The target is orotidine-5'-phosphate decarboxylase from Bacilli.

Target sequence: MHTPFIVALDFPSKQEVERFLRPFAGTPLFVKVGMELYYQEGPAIVAFLKEQGHAVFLDLKLHDIPNTVKQAMKGLARVGADLVNVHAAGGRRMMEAAIEGLDAGTPSGAARPRCIAVTQLTSTDERMLHEELWISRPLVETVAHYAALANESGLDGVVCSAYEAPLIKERCGASFLAVTPGIR

Starting minibinder sequence: MYSVSGTVRWRDDDDDYLTAPLDALNAEDMSREELERAAERLHERFSDAARRSGLEASVTIRIEEA

Backbone model:
């Protein structure tokens, strides 16, 4: 069942998703639903994908005060996502609240969705980090620190670059998930 | 360790190309050989689906030492 590939459904509508997935009736995939599709179609797109047998990474990158993230994650657990994410920059308490919310939304006896943290967006380079975000530490150290914080907060892994993944696994353990976006 | 990128695509009944990019999960835990086998399995699944549906499909996966 485990595959190293996640198919990013970067389509604007359910109609486009159905066109893309039509050949895969009866062929389970691991798919990613981002903000464009989810804000257009809502929870029904996740239900559709789960009904078709797919695993779903709901890539919404939650970032808010802890109670808001907790309540939102409770809702996402009920939607049926298999993997969800937050921004690590929201801090320890927010990330802990995400796990609390997922637990609260998961039926007794079911496995909760896995939760991973975005350490820094792929668009963030050293200049942006220092000059726009006012983080004085090097990017690689910032990413490693954010990953460690996510691990300590109870998260299951991170989104990071392929170059960062070995360092993060060394810091956080071999079982810590690493999702690496491909080059677009 | 390895950087994985790629796309899956096919041409539907309207001659439009439908393309989805690929992200990777735990690719750094896999040997090149394991990644190549996983890529072959994904290609076979797409090829089988395309054949069943009468569609033309392709999978492009790049495994690069990073």
């Amino acid at each position: 069942m485990h595959t190293p590939f996640i198919v990013a459904l970067d389509f604007p509508s359910k109609q486009e998703v159905e066109r893309f997935l039509r050949p895969f009736a009866g062929t389970p995939l691991f798919v990613k639903v981002g903000m464009e599709l989810y804000y257009q179609e809502g929870p029904a797109i996740v239900a559709f994908l789960k009904e078709q047998g797919h695993a779903v990474f709901l890539d919404l990158k939650l970032h808010d005060i802890p109670n808001t993230v907790k309540q939102a994650m409770k809702g996402l657990a009920r939607v049926g996502a298999d993997l969800v994410n937050v921004h690590a920059a929201g801090g320890r308490r927010m990330m802990e609240a995400a796990i609390e919310g997922l637990d609260a939304g998961t039926p007794s006896g079911a496995a909760r969705p896995r939760c991973i943290a975005v350490t820094q967006l792929t668009s963030t380079d050293e200049r942006m980090l220092h000059e726009e975000l006012w983080i004085s530490r090097p990017l690689v150290e910032t990413v490693a620190h954010y990953a460690a914080l996510a691990n300590e907060s109870g998260l299951d892994g991170v989104v990071c670059s392929a170059y960062e993944a070995p360092l993060i696994k060394e810091r956080c353990g071999a079982s810590f998930l690493a999702v690496t976006p491909g080059i677009r | 360790m390895y950087s994985v990128s790629g796309t899956v695509r096919w041409r539907d009944d309207d001659d439009d190309y439908l393309t989805a990019p690929l992200d990777a999960l735990n690719a750094e835990d896999m040997s090149r050989e394991e990644l190549e086998r996983a890529a072959e399995r994904l290609h076979e699944r797409f090829s089988d689906a395309a054949r069943r549906s009468g569609l033309e499909a392709s999978v492009t996966i790049r495994i690069e030492e990073a």

Every structure and binding outcome described here is a computational prediction, not a measurement.

## Design 1: Leu18→Met + Pro21→Tyr

Both replacements lie in the binder's second strand. Leu18 rests against target Arg19 and Phe20, while Pro21 pairs with the backbone of target Ala8 and touches Arg184.

The design is predicted to bind better than the start and becomes the parent sequence, the basis for further replacements. Met18 keeps leucine's partners and also reaches target Phe11 and Glu16, while Tyr21 retains the Ala8 pairing and Arg184 contact. The longer, flexible methionine may fit this patch more fully, though neither replacement is tested alone.

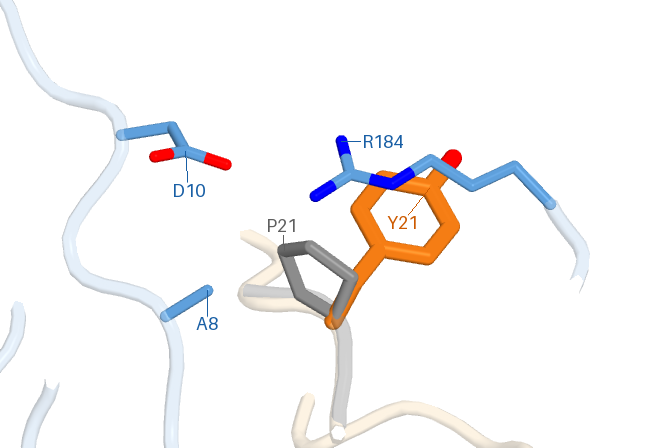
Pro21→Tyr beside target Ala8, Asp10 and Arg184, with the old side chain gray, the new one orange and target residues blue. Throughout, dashed lines are the polar contacts of just the one model drawn; some don't hold up in repeat predictions, and the text doesn't count them.

## Design 2: Ser53→His

Ser53, in the binder's helix, only grazes target Pro23. With histidine, predicted binding is about the same, and the parent sequence stays. The ring lies against Pro23, but binder Ala39 loses contact with target Phe5, so small gains and losses may cancel.

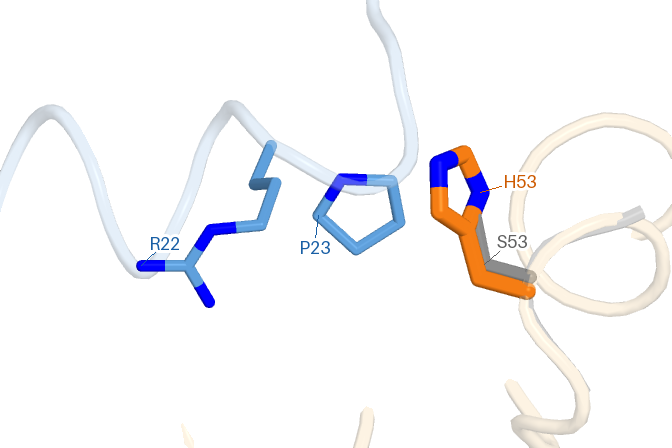
Ser53→His near target Arg22 and Pro23.

## Design 3: Ser3→Leu

In the binder's first strand, Ser3 makes faint contact with target Ala162 and Ile183. The replacement is computed to be neutral and is not kept. Leucine reaches target Tyr163, a hydrophobic contact that apparently adds little.

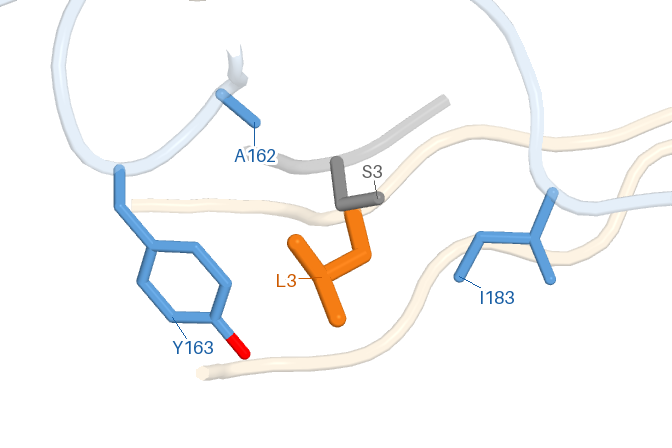
Ser3→Leu with target Ala162, Tyr163 and Ile183.

## Design 4: Asp23→Ser + Asn26→Phe + Glu28→Ile

Binder Asp23, in the second strand, forms a salt bridge with target Lys32 and a hydrogen bond to the Gly182 backbone. In the following loop, Asn26 hydrogen-bonds to target Lys169 and Ala178, and Glu28 pairs with the charge of that lysine.

This combination is predicted to bind worse and is dropped. Ser23 and Phe26 keep their backbone pairing, and Ile28 gains backbone bonds to target Ala174 and Phe176, but the polar side-chain links disappear. The new contacts probably cannot make up for them.

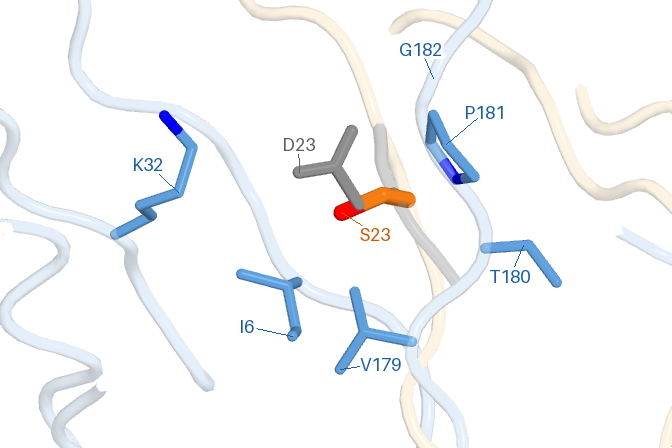
Asp23→Ser among target Ile6, Lys32, Pro181 and Gly182.

## Design 5: Leu22→Tyr + Ala49→Val + Ala57→Leu

Leu22, in the binder's second strand, lies against target Phe5 and Val7. Ala49 in the helix and Ala57 in the third strand both touch target Phe24.

Enlarging all three is computed to be unfavorable, so the parent sequence stands. Tyr22 and Leu57 find no new partners, Val49 adds target Pro23 and Thr27, and binder Ser5 loses target Gly182 and Ile183. The extra bulk may shift an already filled interface.

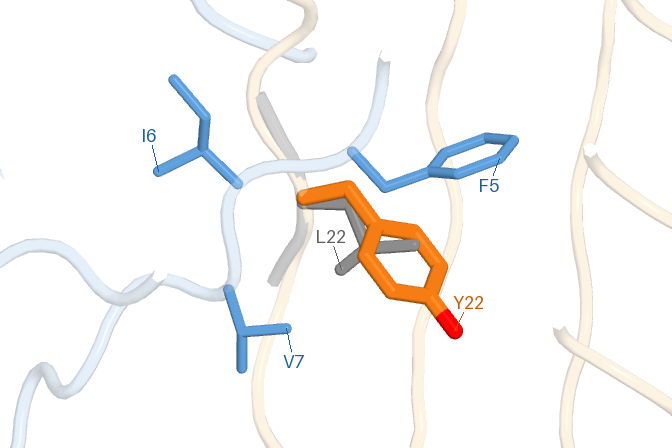
Leu22→Tyr beside target Phe5, Ile6 and Val7.

## Design 6: Ser3→Val + Tyr21→Asp + Leu22→Val

On the binder's strands, Ser3 brushes target Ala162 and Ile183, Tyr21 meets target Ala8 and Arg184, and Leu22 covers target Phe5 and Val7.

Predicted binding is essentially unchanged, and the design is not adopted. Val3 settles against target Ala162, Tyr163 and Ile183. Asp21 gains a salt bridge with target Arg184 but approaches the like-charged Asp10, and the shorter Val22 loses target Val7. These effects plausibly offset one another.

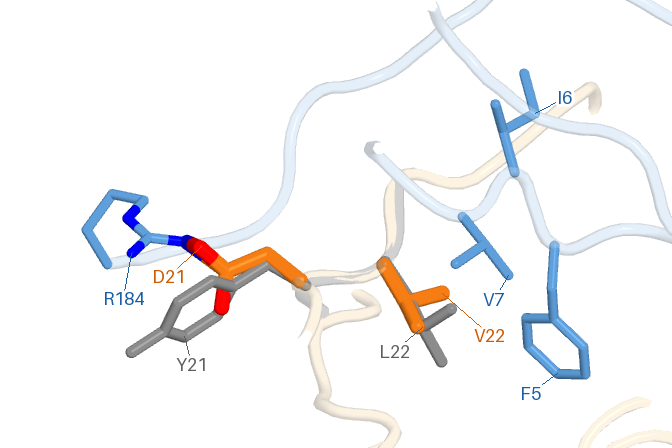
Tyr21→Asp + Leu22→Val with target Phe5, Ile6, Val7 and Arg184.

## Design 7: Ser5→His + Met18→Glu + Leu42→Trp

Binder Ser5, in the first strand, touches target Gly182 and Ile183. Met18 spans target Phe11, Glu16, Arg19 and Phe20, and Leu42 in the helix sits on target Phe5.

The design is predicted to bind far more weakly and is discarded. Glu18 forms a salt bridge with target Arg19 but brings a negative charge beside Glu16 and the aromatic rings. Trp42 extends to target Thr3 and Leu29, while His5 keeps only Ile183. Charge repulsion and crowding are both possible causes.

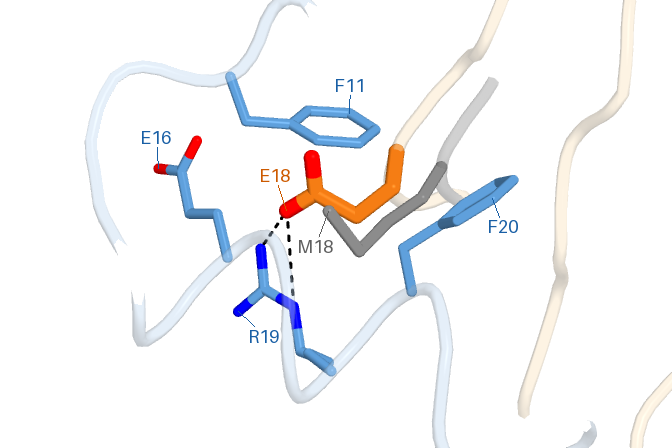
Met18→Glu among target Phe11, Glu16, Arg19 and Phe20.

## Design 8: Ser5→Gln + Asp16→His + Leu22→Phe

In the parent sequence, Ser5 contacts target Gly182 and Ile183. On the second strand, Asp16 forms a salt bridge with target Arg19, and Leu22 meets target Phe5 and Val7.

Together the replacements are computed to be unfavorable, and none is kept. His16 has no lasting contact with the target, and Gln5 touches only Ile183. Phe22 keeps leucine's partners and adds a backbone bond to target Gly182. The lost salt bridge may contribute, as may aromatic bulk at position 22, a feature shared with design 5.

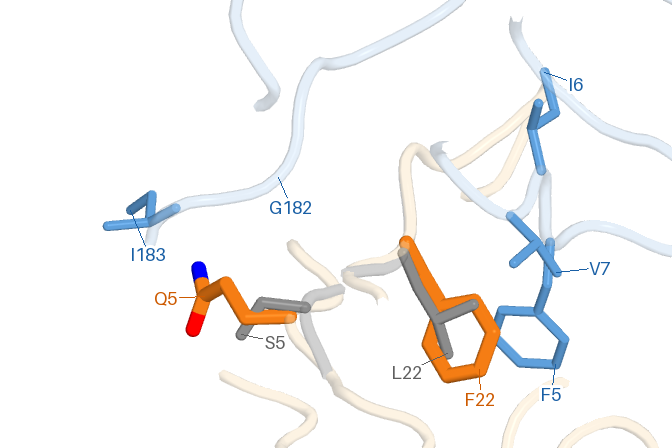
Leu22→Phe + Ser5→Gln near target Phe5, Val7, Gly182 and Ile183.

## Design 9: Ala39→Val + Arg45→Glu + Leu55→Ser

From the binder's helix, Ala39 touches target Phe5, while Arg45 lies along target Thr27 and hydrogen-bonds to the Pro28 backbone. Leu55, in the next loop, leans on target Pro23.

This design is predicted to bind worse, leaving the parent sequence in place. Val39 still meets Phe5, but Glu45 cannot donate arginine's hydrogen bond, and the small Ser55 loses hold of the target. Either loss could explain the result.

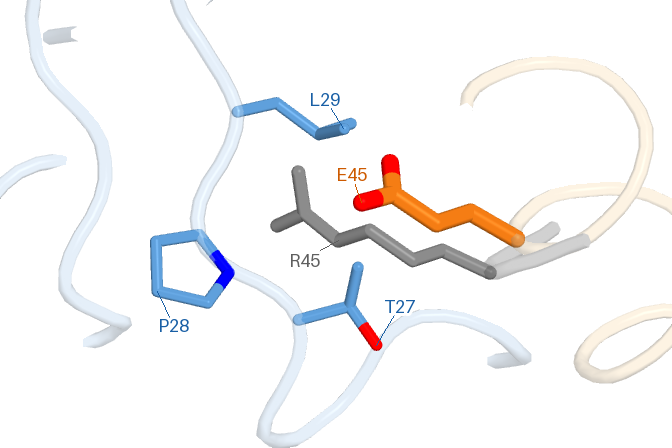
Arg45→Glu beside target Thr27, Pro28 and Leu29.

## Design 10: Leu42→Phe + Ala49→Ser

The binder's helix places Leu42 against target Phe5 and Ala49 against target Phe24. The pair of replacements makes no clear difference to predicted binding and is not retained. Both new residues keep the same partners, suggesting that these sites tolerate modest changes.

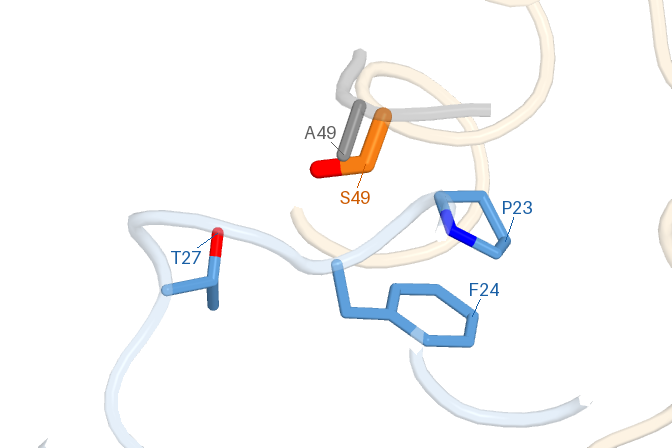
Ala49→Ser near target Pro23, Phe24 and Thr27.

## Design 11: Met1→Gly + Glu28→Asp + Asp29→Asn

Binder Met1 touches target Tyr163 and Pro166. The binder's loop residues Glu28 and Asp29 both form salt bridges with target Lys169.

The result is predicted to bind more tightly and becomes the parent sequence. Asp28 preserves its salt bridge, while Asn29 hydrogen-bonds to target Lys169 and the Ala174 backbone. Gly1 scarcely reaches the target. An acid beside a neutral amide may suit the lysine better than adjacent acids that repel each other, but the separate effects are unknown.

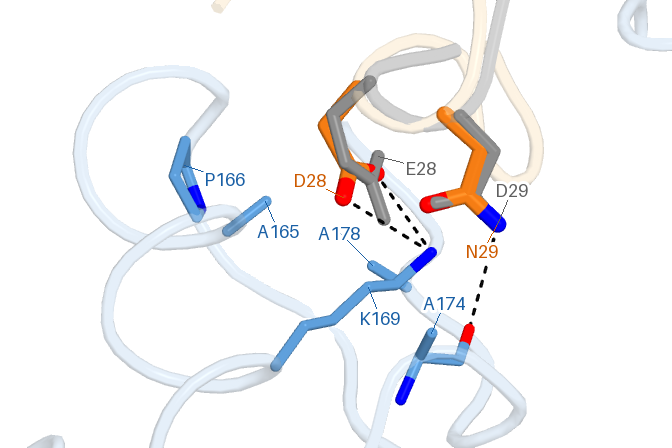
Glu28→Asp + Asp29→Asn with target Ala165, Lys169 and Ala174.

## Design 12: Asp23→Phe

Binder Asp23 forms salt bridges with target Lys32 and Arg184 and hydrogen bonds with the backbones of Ile6 and Gly182.

Phenylalanine is computed to be unfavorable here, so aspartate stays. The Ile6 pairing survives, and the new residue contacts target Ala8, Lys32, Val179, Thr180 and Pro181, but the salt bridges and Gly182 bond vanish. At this basic site, complementary charge appears to matter more than broad packing.

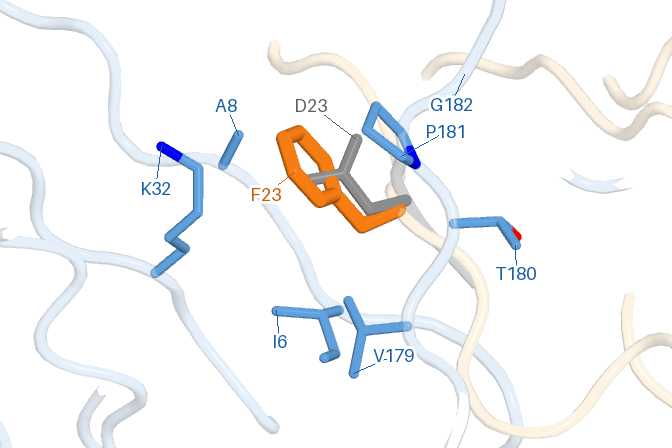
Asp23→Phe among target Ile6, Ala8, Lys32 and Val179 through Gly182.

## Design 13: Ser3→Asp + Asn26→Trp

Binder Ser3 is just within reach of target Ala162. Asn26 rests on target Leu177, hydrogen-bonds to Lys169, and holds the Ala178 backbone through both its own backbone and its side chain.

The design is predicted to bind more weakly and is set aside. Asp3 touches target Ile183, and Trp26 lies against target Phe30 and Leu177 with none of asparagine's hydrogen bonds. Their loss is a likely cause, although this pair does not isolate it.

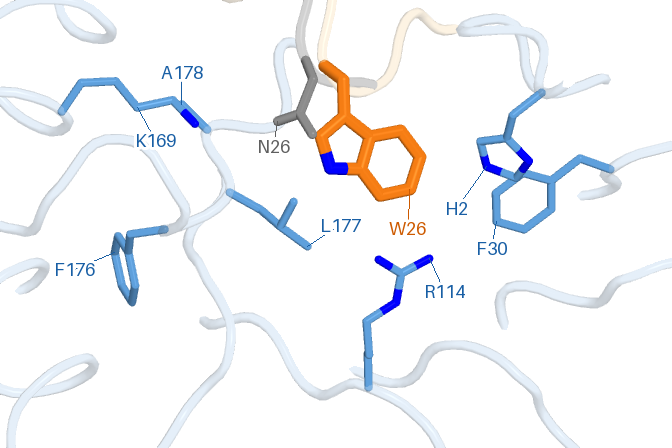
Asn26→Trp near target Phe30, Lys169, Leu177 and Ala178.

## Design 14: Asn26→Trp + Ala50→Val

Tryptophan again replaces binder Asn26, the partner of target Lys169 and Ala178. Valine replaces Ala50, a helix residue that lightly touches target Pro23 and Phe24.

This pair is computed to be strongly unfavorable and is rejected. Trp26 contacts target His2 and Leu177 without the hydrogen bonds, and binder Asp28 loses its salt bridge to Lys169. Val50 presses on target Phe24. Crowding there might explain the steeper decline than in design 13, but the two also differ at position 3.

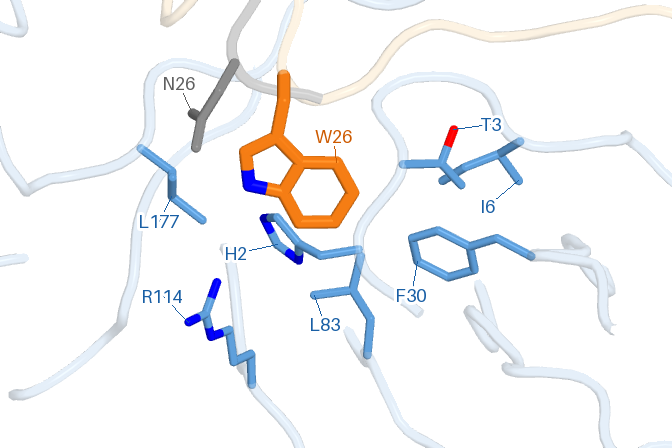
Asn26→Trp with target His2, Phe30 and Leu177.

## Design 15: Met18→Arg + Asn26→Met

Binder Met18 lies across target Phe11, Arg19 and Phe20, and binder Asn26 links target Lys169 and Ala178.

The design is predicted to bind worse than the parent sequence, which is retained. Arg18 gains a salt bridge to target Glu16 but sits near the positive Arg19, which loses its bridges to binder Asp12 and Asp16. Met26 keeps the backbone pairing without the side-chain hydrogen bonds. Both replacements may contribute; notably, either charge at position 18 meets a like-charged neighbor.

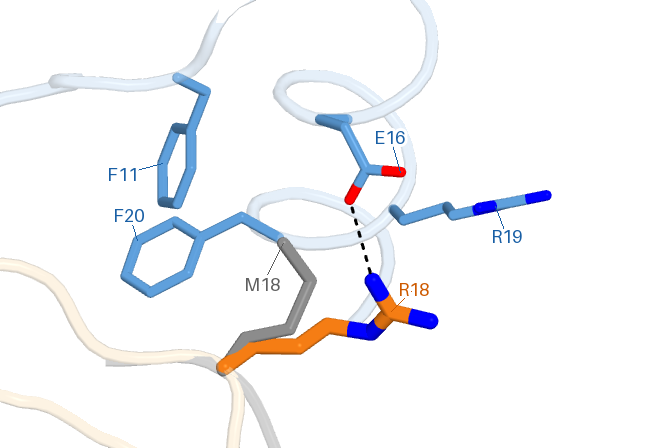
Met18→Arg beside target Phe11, Glu16, Arg19 and Phe20.

## Design 16: Asn26→Phe

Here the only residue replaced is binder Asn26, which contacts target Lys169, Leu177 and Ala178. The change is computed to be unfavorable and is not carried forward. Phe26 merely skims Leu177 and Ala178, and binder Asp28 and Asn29 lose their polar links to Lys169. Asparagine therefore seems to position the surrounding loop as well as making its own bonds.

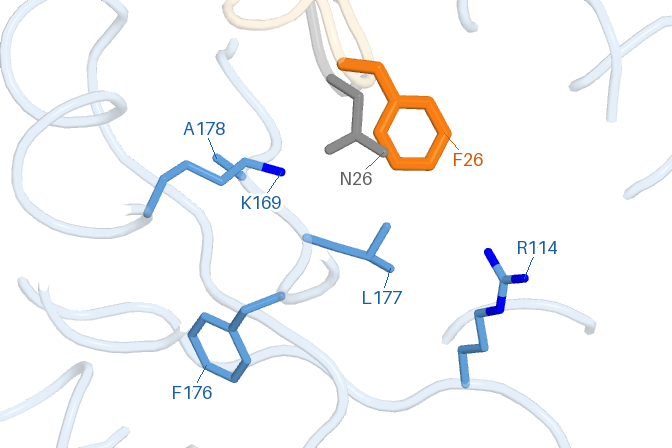
Asn26→Phe near target Lys169, Leu177 and Ala178.

## Design 17: Phe46→Leu

Phe46, in the binder's helix, contacts target Phe24 and Leu29. With leucine the design is predicted to bind better, and the replacement is kept. Leu46 retains both partners and adds target Thr27. Binder Ala50 gains a backbone hydrogen bond with target Pro23, although binder Asp12 loses its bridge to target Arg19. The smaller side chain may let the helix settle closer.

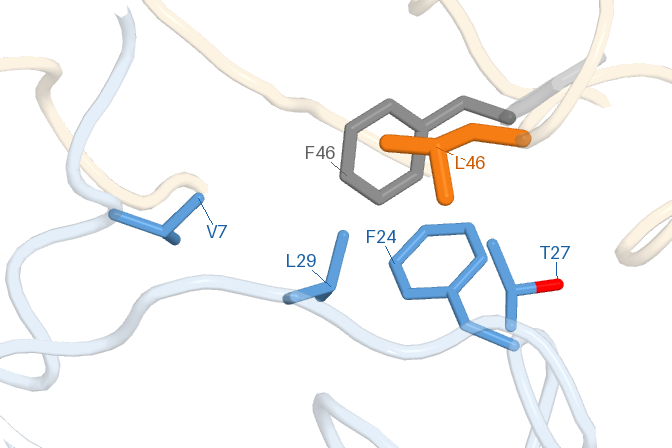
Phe46→Leu among target Val7, Phe24, Thr27 and Leu29.

## What the predictions favor

Design 17 is the best overall and is predicted to bind far better than the start. It carries Met1→Gly + Leu18→Met + Pro21→Tyr + Glu28→Asp + Asp29→Asn + Phe46→Leu.

Final sequence: GYSVSGTVRWRDDDDDYMTAYLDALNADNMSREELERAAERLHERLSDAARRSGLEASVTIRIEEA

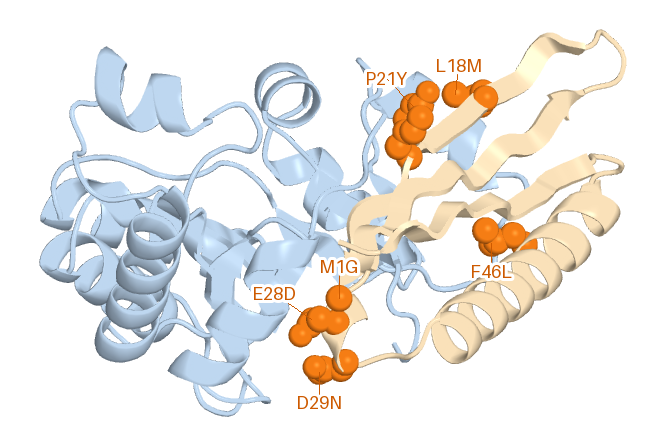
The final complex, with the target pale blue, the binder pale orange and side chains that differ from the start as orange spheres.

The predictions favor a binder whose residues 21 to 26 pair, backbone to backbone, with target Pro4, Ile6 and Ala8 on one side and Ala178 and Thr180 on the other. Within this stretch they favor aspartate at 23, facing target Lys32, and asparagine at 26, linking target Lys169 and Ala178. Every design replacing either is predicted to bind worse. Binder Asp28 and Asn29, introduced together, complete the polar setting around Lys169.

Hydrophobic side chains of moderate size carry much of the remaining modelled interface: Met18 on target Phe11 and Phe20, Leu22 and Leu42 on target Phe5, and Leu46 on target Phe24 and Leu29. Of these, only the preference for leucine over phenylalanine at 46 is isolated by a single replacement.

The combined replacements suggest, less firmly, avoiding a charge at binder position 18, an aromatic ring at 22, and the loss of Arg45 or Leu55. Extra contact at binder positions 3 and 53 brings no clear predicted gain. Above all, the predictions favor keeping well-placed salt bridges and hydrogen bonds at 23 and 26 over exchanging them for hydrophobic bulk.